# Fitting a nanobody to a DUF6979 protein from Aeromonas

A phenylalanine near the end of a helix is the only aromatic residue in this site on the target, a DUF6979 family protein from Aeromonas. A glutamate sits two turns earlier, and arginines and lysines lie in nearby loops. All structures and binding outcomes here were computed, with no experiment behind them.

Target sequence: MNKTVYGLAAVEAAGLVSFGTKPREAWDMAVKDLSASARAKGCPRSAFIGLCDMGYVRKSKPIVFDVDELGKNARYAIEAVRILKNSSFNYKADKLWHTVIQESDNPEKQHNGQMHVVMALMDARLIDFSRV

Starting nanobody: QVQLVESGGGLVQPGRSLRLSCAASGYDLYYLIIAWYRQAPGKQRELVASIFIRGSTKYADSVKGRFTISRDNGKNTVYLQMNSLKPEDTAVYYCNVLYMDYWGQGTQVTVSS

Here is the predicted structure of the unmutated complex.
Amino acid sequence: MNKTVYGLAAVEAAGLVSFGTKPREAWDMAVKDLSASARAKGCPRSAFIGLCDMGYVRKSKPIVFDVDELGKNARYAIEAVRILKNSSFNYKADKLWHTVIQESDNPEKQHNGQMHVVMALMDARLIDFSRV
Amino acid sequence: QVQLVESGGGLVQPGRSLRLSCAASGYDLYYLIIAWYRQAPGKQRELVASIFIRGSTKYADSVKGRFTISRDNGKNTVYLQMNSLKPEDTAVYYCNVLYMDYWGQGTQVTVSS
């Protein structure tokens, strides 16, 4: 169960996207009443938008078809979702992050909310695995 | 794994009200978007109302102004208050996590003279 403000924001924003709100607007609406620092945090925002732009969020409109066109934080989220599709992986954010980052050029890097976004969307059934 | 059980359906005359309940166990509804769906005989299941985790709501045009979805997180329960019922509202009503593929038994609502 992901209780972070970024996980909750992702679920709210993904719901808005599934009813037709554009991803950037949906995220901004979902975080508007949070602290200034939470509103400004780019890693979870970029992860959410990237998942939507690849069409991985239910009812989102895919506009990116090559993950290499996305920024790094979005690519981490895309990789995390692909791992979840292909495994009976335990649903803990830190273990998922370790799997995502272990073969990168900085395997000791910590995630900054992007795995909370992925795990919350997974738990809320808002990932469309038919598109992954 | 969340289990959702619908109740509160019945036979009522046009213009009357019913309140449906969706009781959850095994998971905290606070973290989920919950929706009511309905399926009339011979028709596809349709989305009726959704309640988001921050409390905002969405409704099908056919029920706006008549139906109200609400949530009581302390009871882990979602409600559908259905006012001004019409024969066209006759259906089996289901609650579910938004876009989840597994369905319970539902609760029958019949609006007839």
């Amino acid at each position: 169960m992901n209780k972070t403000v970024y996980g909750l924001a992702a679920v709210e924003a993904a719901g808005l996207v599934s009813f037709g709100t554009k991803p950037r607007e949906a995220w901004d609406m979902a975080v508007k009443d949070l602290s200034a620092s939470a509103r400004a945090k780019g890693c979870p925002r970029s992860a959410f938008i990237g998942l939507c732009d690849m069409g991985y969020v239910r009812k989102s409109k895919p506009i990116v078809f090559d993950v290499d066109e996305l920024g790094k934080n979005a690519r981490y989220a895309i990789e995390a979702v692909r791992i979840l599709k292909n495994s009976s992986f335990n649903y803990k954010a830190d273990k998922l992050w370790h799997t995502v980052i272990q073969e990168s050029d900085n395997p000791e890097k910590q995630h900054n909310g992007q795995m909370h976004v992925v795990m919350a969307l997974m738990d809320a059934r808002l990932i469309d695995f038919s598109r992954v | 794994q969340v289990q959702l059980v619908e109740s509160g359906g019945g036979l009522v005359q046009p213009g009357r009200s019913l309140r449906l309940s969706c009781a959850a166990s095994g998971y905290d509804l606070y973290y989920l978007i919950i929706a009511w769906y309905r399926q009339a005989p011979g028709k596809q299941r349709e989305l009726v109302a959704s309640i988001f985790i921050r409390g905002s709501t969405k409704y099908a045009d056919s029920v706006k102004g008549r139906f109200t979805i609400s949530r009581d997180n302390g009871k882990n329960t979602v409600y559908l208050q259905m006012n001004s019922l019409k024969p066209e509202d006759t259906a089996v009503y289901y609650c579910n996590v938004l876009y989840m593929d597994y369905w319970g038994q539902g609760t029958q609502v019949t609006v007839s003279s």

Numbering runs sequentially along each chain. At the start, the binder's CDR2 lay along the target helix carrying Glu12 and Phe19, CDR1 touched the target's Lys3, Leu8, Val11 and Ala124, and CDR3 reached its Ser18, Arg58, Lys59, Arg125 and Leu126. Each mutant was built on the best design so far, the template, and every substitution is in the binder.

## Mutant 1

After Tyr30Gln, Phe52Ile, Ile53Trp and Ser56Gly, the binder was predicted to hold the target far more loosely than the template did. No reliable complex emerged. Phe52 had covered the target's Glu12, Gly15, Leu16 and Phe19, and Ser56 had hydrogen-bonded to Glu12. Disturbing both may have hurt, but the four changes cannot be separated.

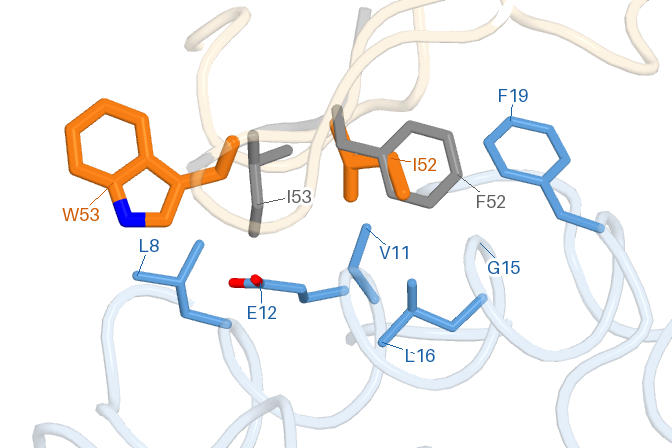
Phe52Ile and Ile53Trp by target Leu8, Glu12 and Phe19, with old side chains gray, new ones orange and target residues blue. Only one of the repeated predictions is pictured each time, with dashes for its possible hydrogen bonds; the text counts only contacts that most of the models share.

## Mutant 2

The Tyr31His, Arg54Leu form gripped the target more tightly in the model and became the template. In CDR1, His31 touched the target's Met1, where tyrosine had touched Lys3 and Leu8. In CDR2, Leu54 kept the packing and backbone hydrogen bond to target Glu12 but gave up arginine's bond to the Ala30 backbone. These contacts, mostly losses, do not explain the gain.

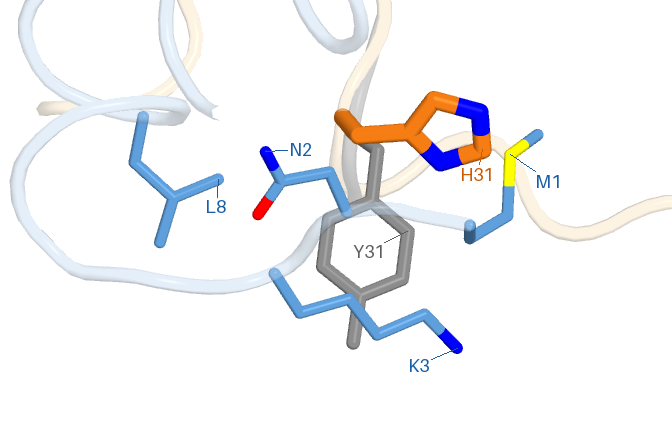
Tyr31His beside target Met1, Lys3 and Leu8.

## Mutant 3

The His31Tyr, Leu98Tyr variant showed sharply reduced predicted binding. His31 had rested on the target's Met1, while Leu98 in CDR3 only grazed its Ser18 and Phe19. Both positions gained bulk, but without a dependable pose the cause stayed unclear.

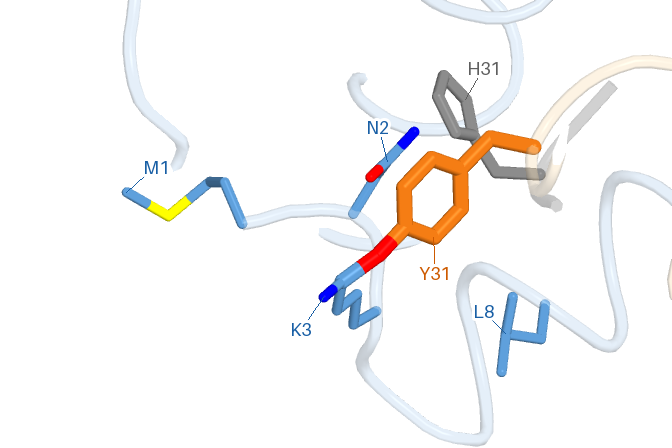
His31Tyr near target Met1, Asn2, Lys3 and Leu8.

## Mutant 4

Bottom line on Phe52Gly with Ser56Tyr: much poorer predicted binding. The model could not place the binder with confidence. Glycine removed the ring lying over the target's Gly15, a likely cost, although tyrosine also replaced the serine bonded to target Glu12.

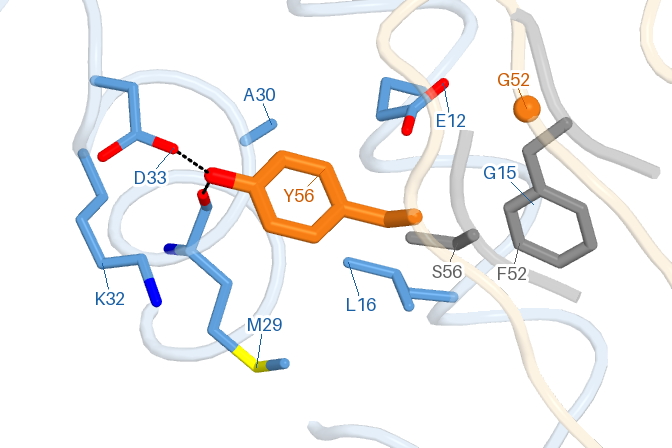
Ser56Tyr and Phe52Gly near target Glu12, Gly15 and Leu16.

## Mutant 5

With Leu54Glu, Gly55Leu, Ser56Arg and Leu98Val, the modelled association deteriorated badly, leaving no trustworthy pose. Leu54 had lain against the target's Glu12, so a glutamate there may have been repelled. Replacing Gly55, which had no steady contact, could also have strained the CDR2 turn.

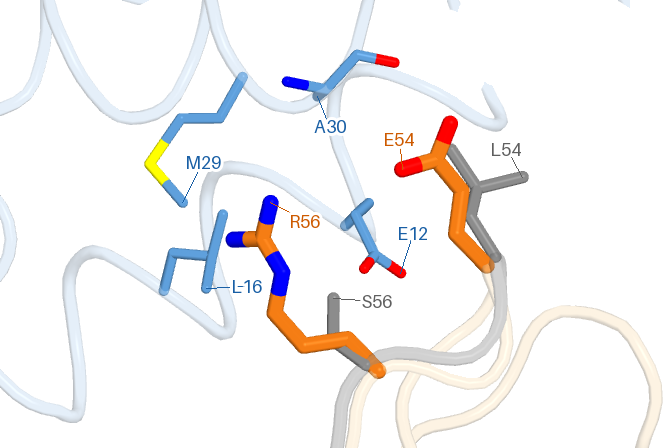
Ser56Arg and Leu54Glu, overlaid on the template's pose, near target Glu12, Leu16 and Ala30.

## Mutant 6

After Phe52Thr and Leu98Asp, the binder was expected to hold on far more loosely. Thr52 gained a hydrogen bond to the target's Glu12 but no longer reached Leu16, and Asp98 made little contact. The binder's Leu47 also left target Phe19, and its Tyr99 lost a bond to target Ser18. The new polar contact apparently could not offset these losses.

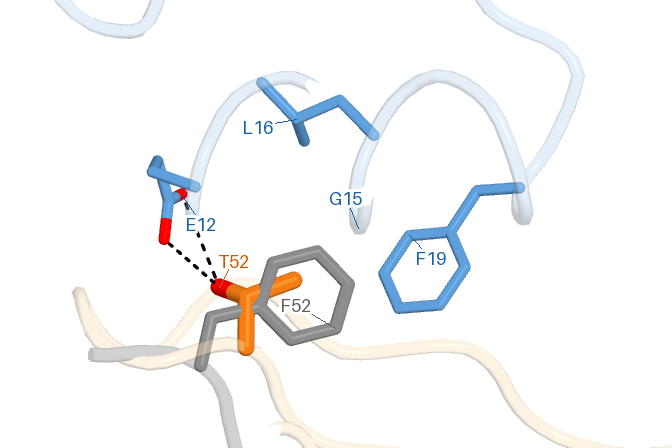
Phe52Thr against target Glu12, Gly15, Leu16 and Phe19.

## Mutant 7

The Ser50Val, Ile53Tyr, Leu98Asn, Tyr99Trp form had a far weaker predicted grip, and no convincing pose. Ile53 had sat on the target's Leu8 and Val11, and Tyr99 among its Ser18, Arg58, Lys59 and Leu126. Larger rings may have crowded either spot.

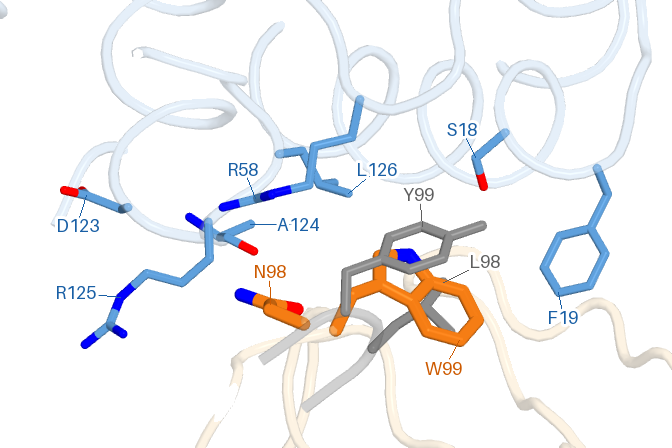
Tyr99Trp and Leu98Asn, overlaid on the template's pose, near target Ser18, Arg58 and Leu126.

## Mutant 8

The His31Tyr, Met100Ser variant showed greatly reduced computed binding, with no settled complex. Met100 had only brushed the target's Arg125. Suspicion fell on Tyr31, shared with mutant 3, yet the starting design had docked with it, so any penalty probably depended on its neighbours.

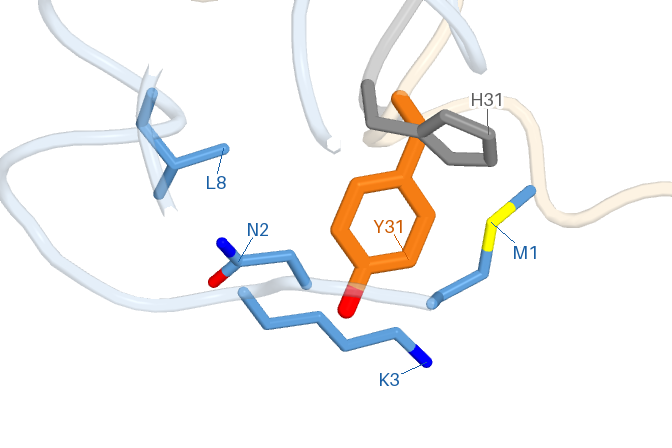
His31Tyr, overlaid on the template's pose, near target Met1, Lys3 and Leu8.

## Mutant 9

Bottom line on Ile53Pro with Tyr99Leu: improved predicted binding, and a new template. Pro53 still packed on the target's Leu8 and Val11, though without a backbone NH it lost the bond to Glu12. Leu99 kept target Arg58 and Lys59 while releasing Ser18 and Leu126. Meanwhile the binder's Leu54 picked up target Leu8 and Ala9, and its Tyr30 regained Leu8. Proline may have stiffened CDR2 in a shape suited to this nonpolar patch, though neither substitution was tested alone.

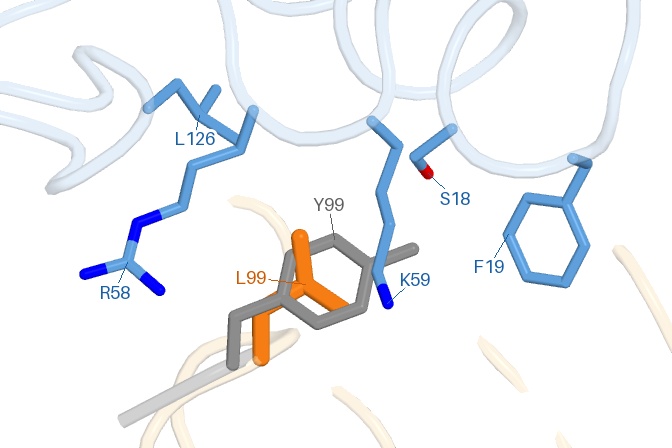
Tyr99Leu beside target Ser18, Arg58, Lys59 and Leu126.

## Mutant 10

With Phe52Leu and Met100Ser, the modelled association seemed to hold, and the template stayed. Leu52 covered the target's Glu12, Gly15 and Leu16 but missed Phe19. Ser100 still touched target Arg125, which gained a hydrogen bond from the binder's Tyr102. A sizeable hydrophobic side chain at 52 appeared sufficient, even without a ring.

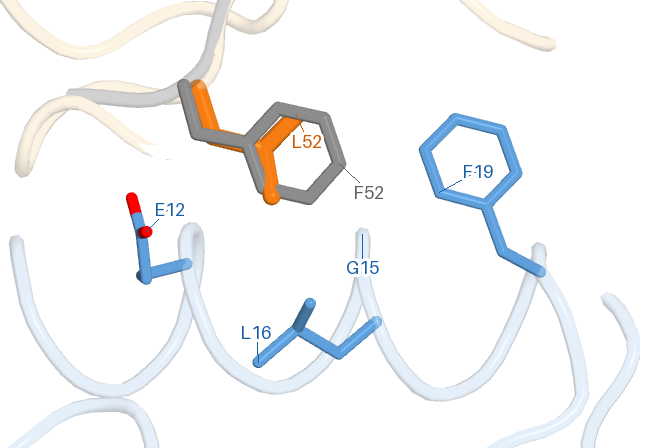
Phe52Leu against target Glu12, Gly15, Leu16 and Phe19.

## Mutant 11

After Leu32Val, Pro53Ser, Leu54Thr and Leu99Arg, the predicted hold was far looser, and the binder's placement was uncertain. The first three trimmed nonpolar side chains facing the target's Ala124, Leu8, Val11 and Ala9. The fourth put a positive charge where leucine had met target Arg58 and Lys59. Either effect could have contributed.

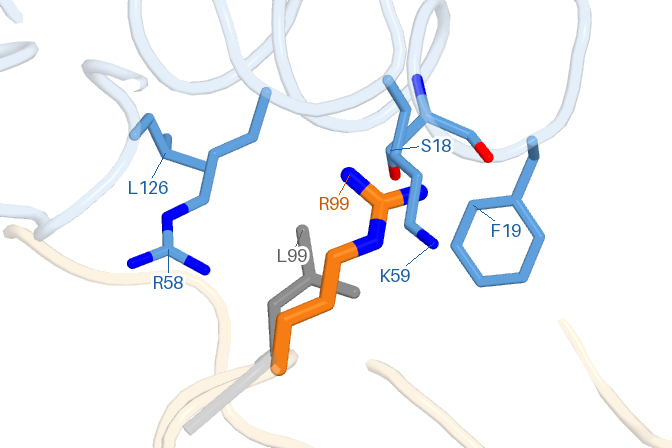
Leu99Arg, overlaid on the template's pose, near target Arg58, Lys59 and Leu126.

## Mutant 12

The Ser56Tyr, Lys58Tyr, Leu98Tyr, Met100Ser form was predicted to grip more tightly and became the template. Tyr56 kept a backbone bond to the target's Glu12 and traded serine's side-chain bond for packing on Leu16 and Phe19. Tyr58 and Tyr98 also lay against target Phe19, with Tyr98 hydrogen-bonding to Ser18. Ser100 stayed on target Arg125, to which the binder's Tyr102 now bonded, and its Tyr27 bonded to the target's Asp123 backbone.

Enclosing Phe19 in aromatic rings plausibly helped, although no single substitution can claim the credit. Tyr56, Tyr98 and Ser100 had each appeared in an earlier mutant that fared badly, so those results had evidently depended on context.

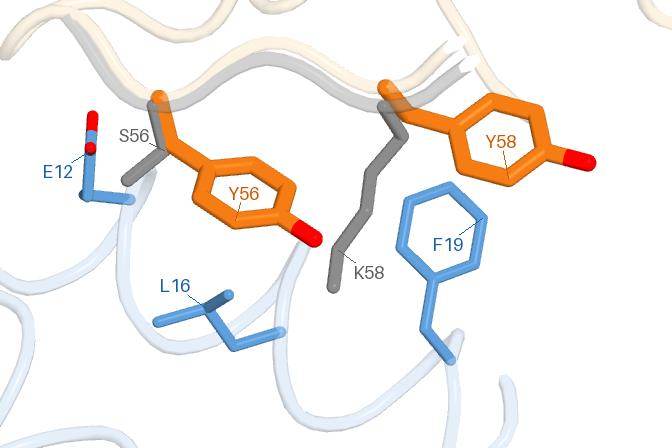
Ser56Tyr and Lys58Tyr around target Glu12, Leu16 and Phe19.

## Mutant 13

The Ile33Tyr, Leu99Ile variant showed much weaker predicted binding and yielded no credible complex. Ile33 had packed against the target's Val11, perhaps with no room for a ring. Isoleucine, branching closer to the backbone, may also have fitted poorly where Leu99 met target Arg58, Lys59 and Leu126.

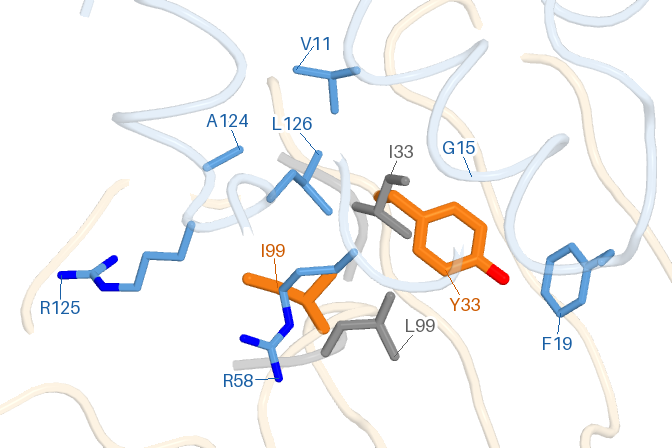
Leu99Ile and Ile33Tyr near target Val11, Arg58 and Leu126.

## Mutant 14

Bottom line on Phe52Arg with Tyr98Trp: far poorer computed binding. Arg52 formed a salt bridge with the target's Glu12 but abandoned Gly15, Leu16 and Phe19. Trp98 kept the bond to target Ser18 and contact with Phe19, while the binder's Tyr56 came off Phe19. As in mutant 6, pairing with the glutamate seemed a poor exchange for covering the helix.

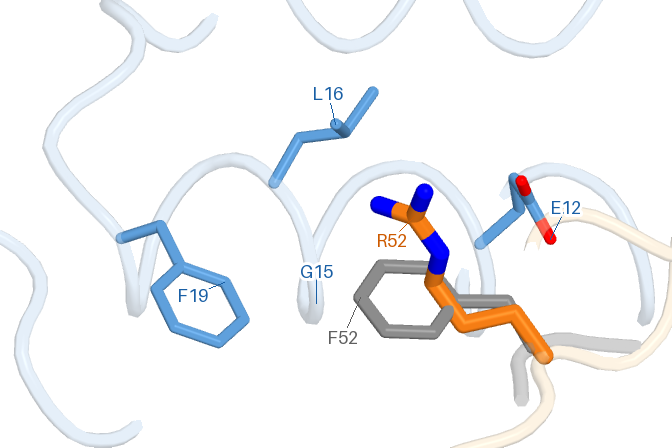
Phe52Arg beside target Glu12, Gly15, Leu16 and Phe19.

## Mutant 15

With Leu32Val, Leu54Gln, Gly55Asn and Tyr102Gly, the modelled association deteriorated steeply. Val32 still touched the target's Ala124, and Asn55 added little. Gln54 bonded to the target's Ala30 backbone but left Leu8 and Ala9, while Gly102 lost all hold on target Arg125. The damage may have come from both CDR2 and CDR3.

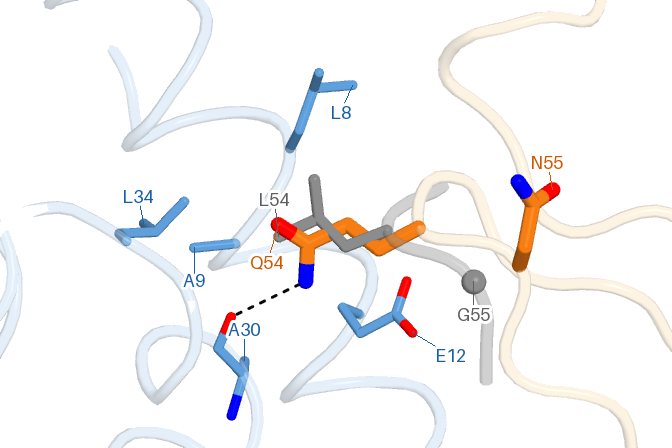
Leu54Gln and Gly55Asn near target Leu8, Ala9, Glu12 and Ala30.

## Mutant 16

After Tyr58Leu, Tyr98Asn, Leu99Ile and Ser100Arg, the binder was expected to hold on much more loosely. Leu58 still touched the target's Phe19, but Asn98 left Ser18 and Phe19 for a bond to the Ala124 backbone. Ile99 exchanged its packing for a backbone bond to target Arg58. Arg100 made no steady contact, possibly repelled by target Arg125. Again, new hydrogen bonds seemed not to replace lost packing.

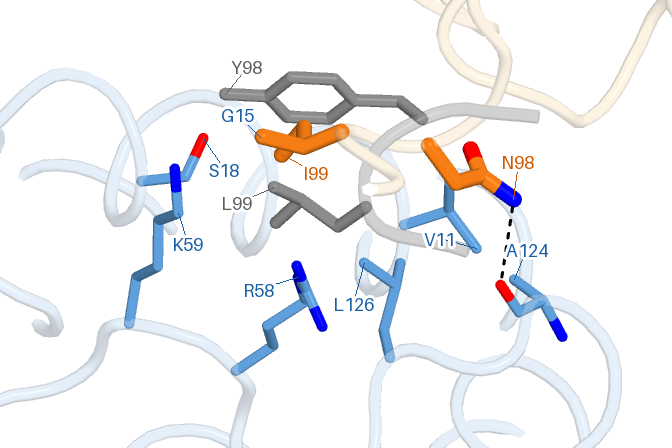
Leu99Ile and Tyr98Asn near target Ser18, Arg58, Ala124 and Leu126.

## Mutant 17

The Tyr27Phe, Tyr30Phe, Phe52Leu, Tyr58Asn form gripped about as tightly in the model, so the template was kept. Without hydroxyls, positions 27 and 30 lost their bonds to the target backbone at Asp123, Met1 and Lys3, though Phe30 still packed on Met1, Lys3 and Leu8. Leu52 matched phenylalanine's contacts, and Asn58 still touched target Phe19. Those hydroxyls and the ring at 58 therefore looked dispensable.

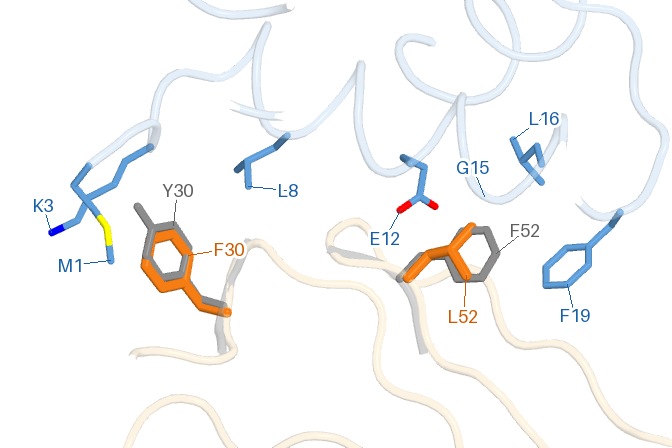
Phe52Leu and Tyr30Phe near target Lys3, Leu8, Gly15 and Phe19.

## What this target wants

The best design was mutant 12, carrying Tyr31His, Ile53Pro, Arg54Leu, Ser56Tyr, Lys58Tyr, Leu98Tyr, Tyr99Leu and Met100Ser. It had a confidently modelled interface and far better predicted binding than the start.

Final sequence: QVQLVESGGGLVQPGRSLRLSCAASGYDLYHLIIAWYRQAPGKQRELVASIFPLGYTYYADSVKGRFTISRDNGKNTVYLQMNSLKPEDTAVYYCNVYLSDYWGQGTQVTVSS

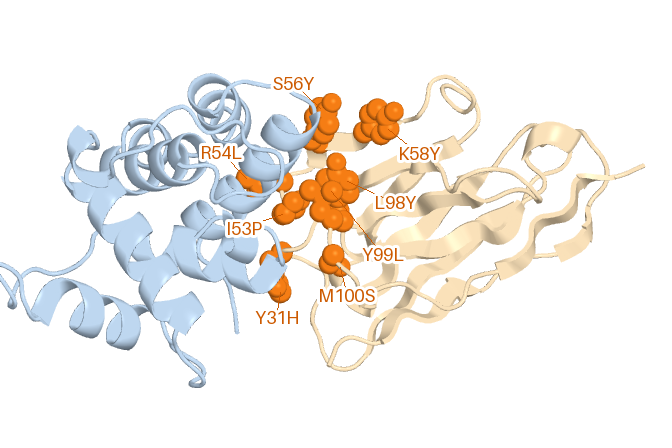
The whole final complex, with the target pale blue, the binder pale orange and side chains that differ from the start as orange spheres.

The predictions favored nonpolar coverage of the target helix from Leu8 to Phe19. That meant phenylalanine or leucine at binder position 52 over Gly15, with Ile33, Pro53 and Leu54 covering the target's Leu8, Ala9 and Val11. Tyrosines at binder positions 56 and 98 flanked target Phe19, while position 58 was more forgiving. Backbone hydrogen bonds served the target's Glu12. Leucine at 99 and tyrosine at 102 suited its basic loops, and histidine was favored at 31.

The predictions disfavored designs with tiny, polar or charged residues at 52, large rings at 33 or 53, acid at 54, isoleucine at 99, or arginine facing the target's basic loops. Since substitutions always came in groups, these remain inferences, but the recurring warning was against giving up packing to gain a hydrogen bond or salt bridge.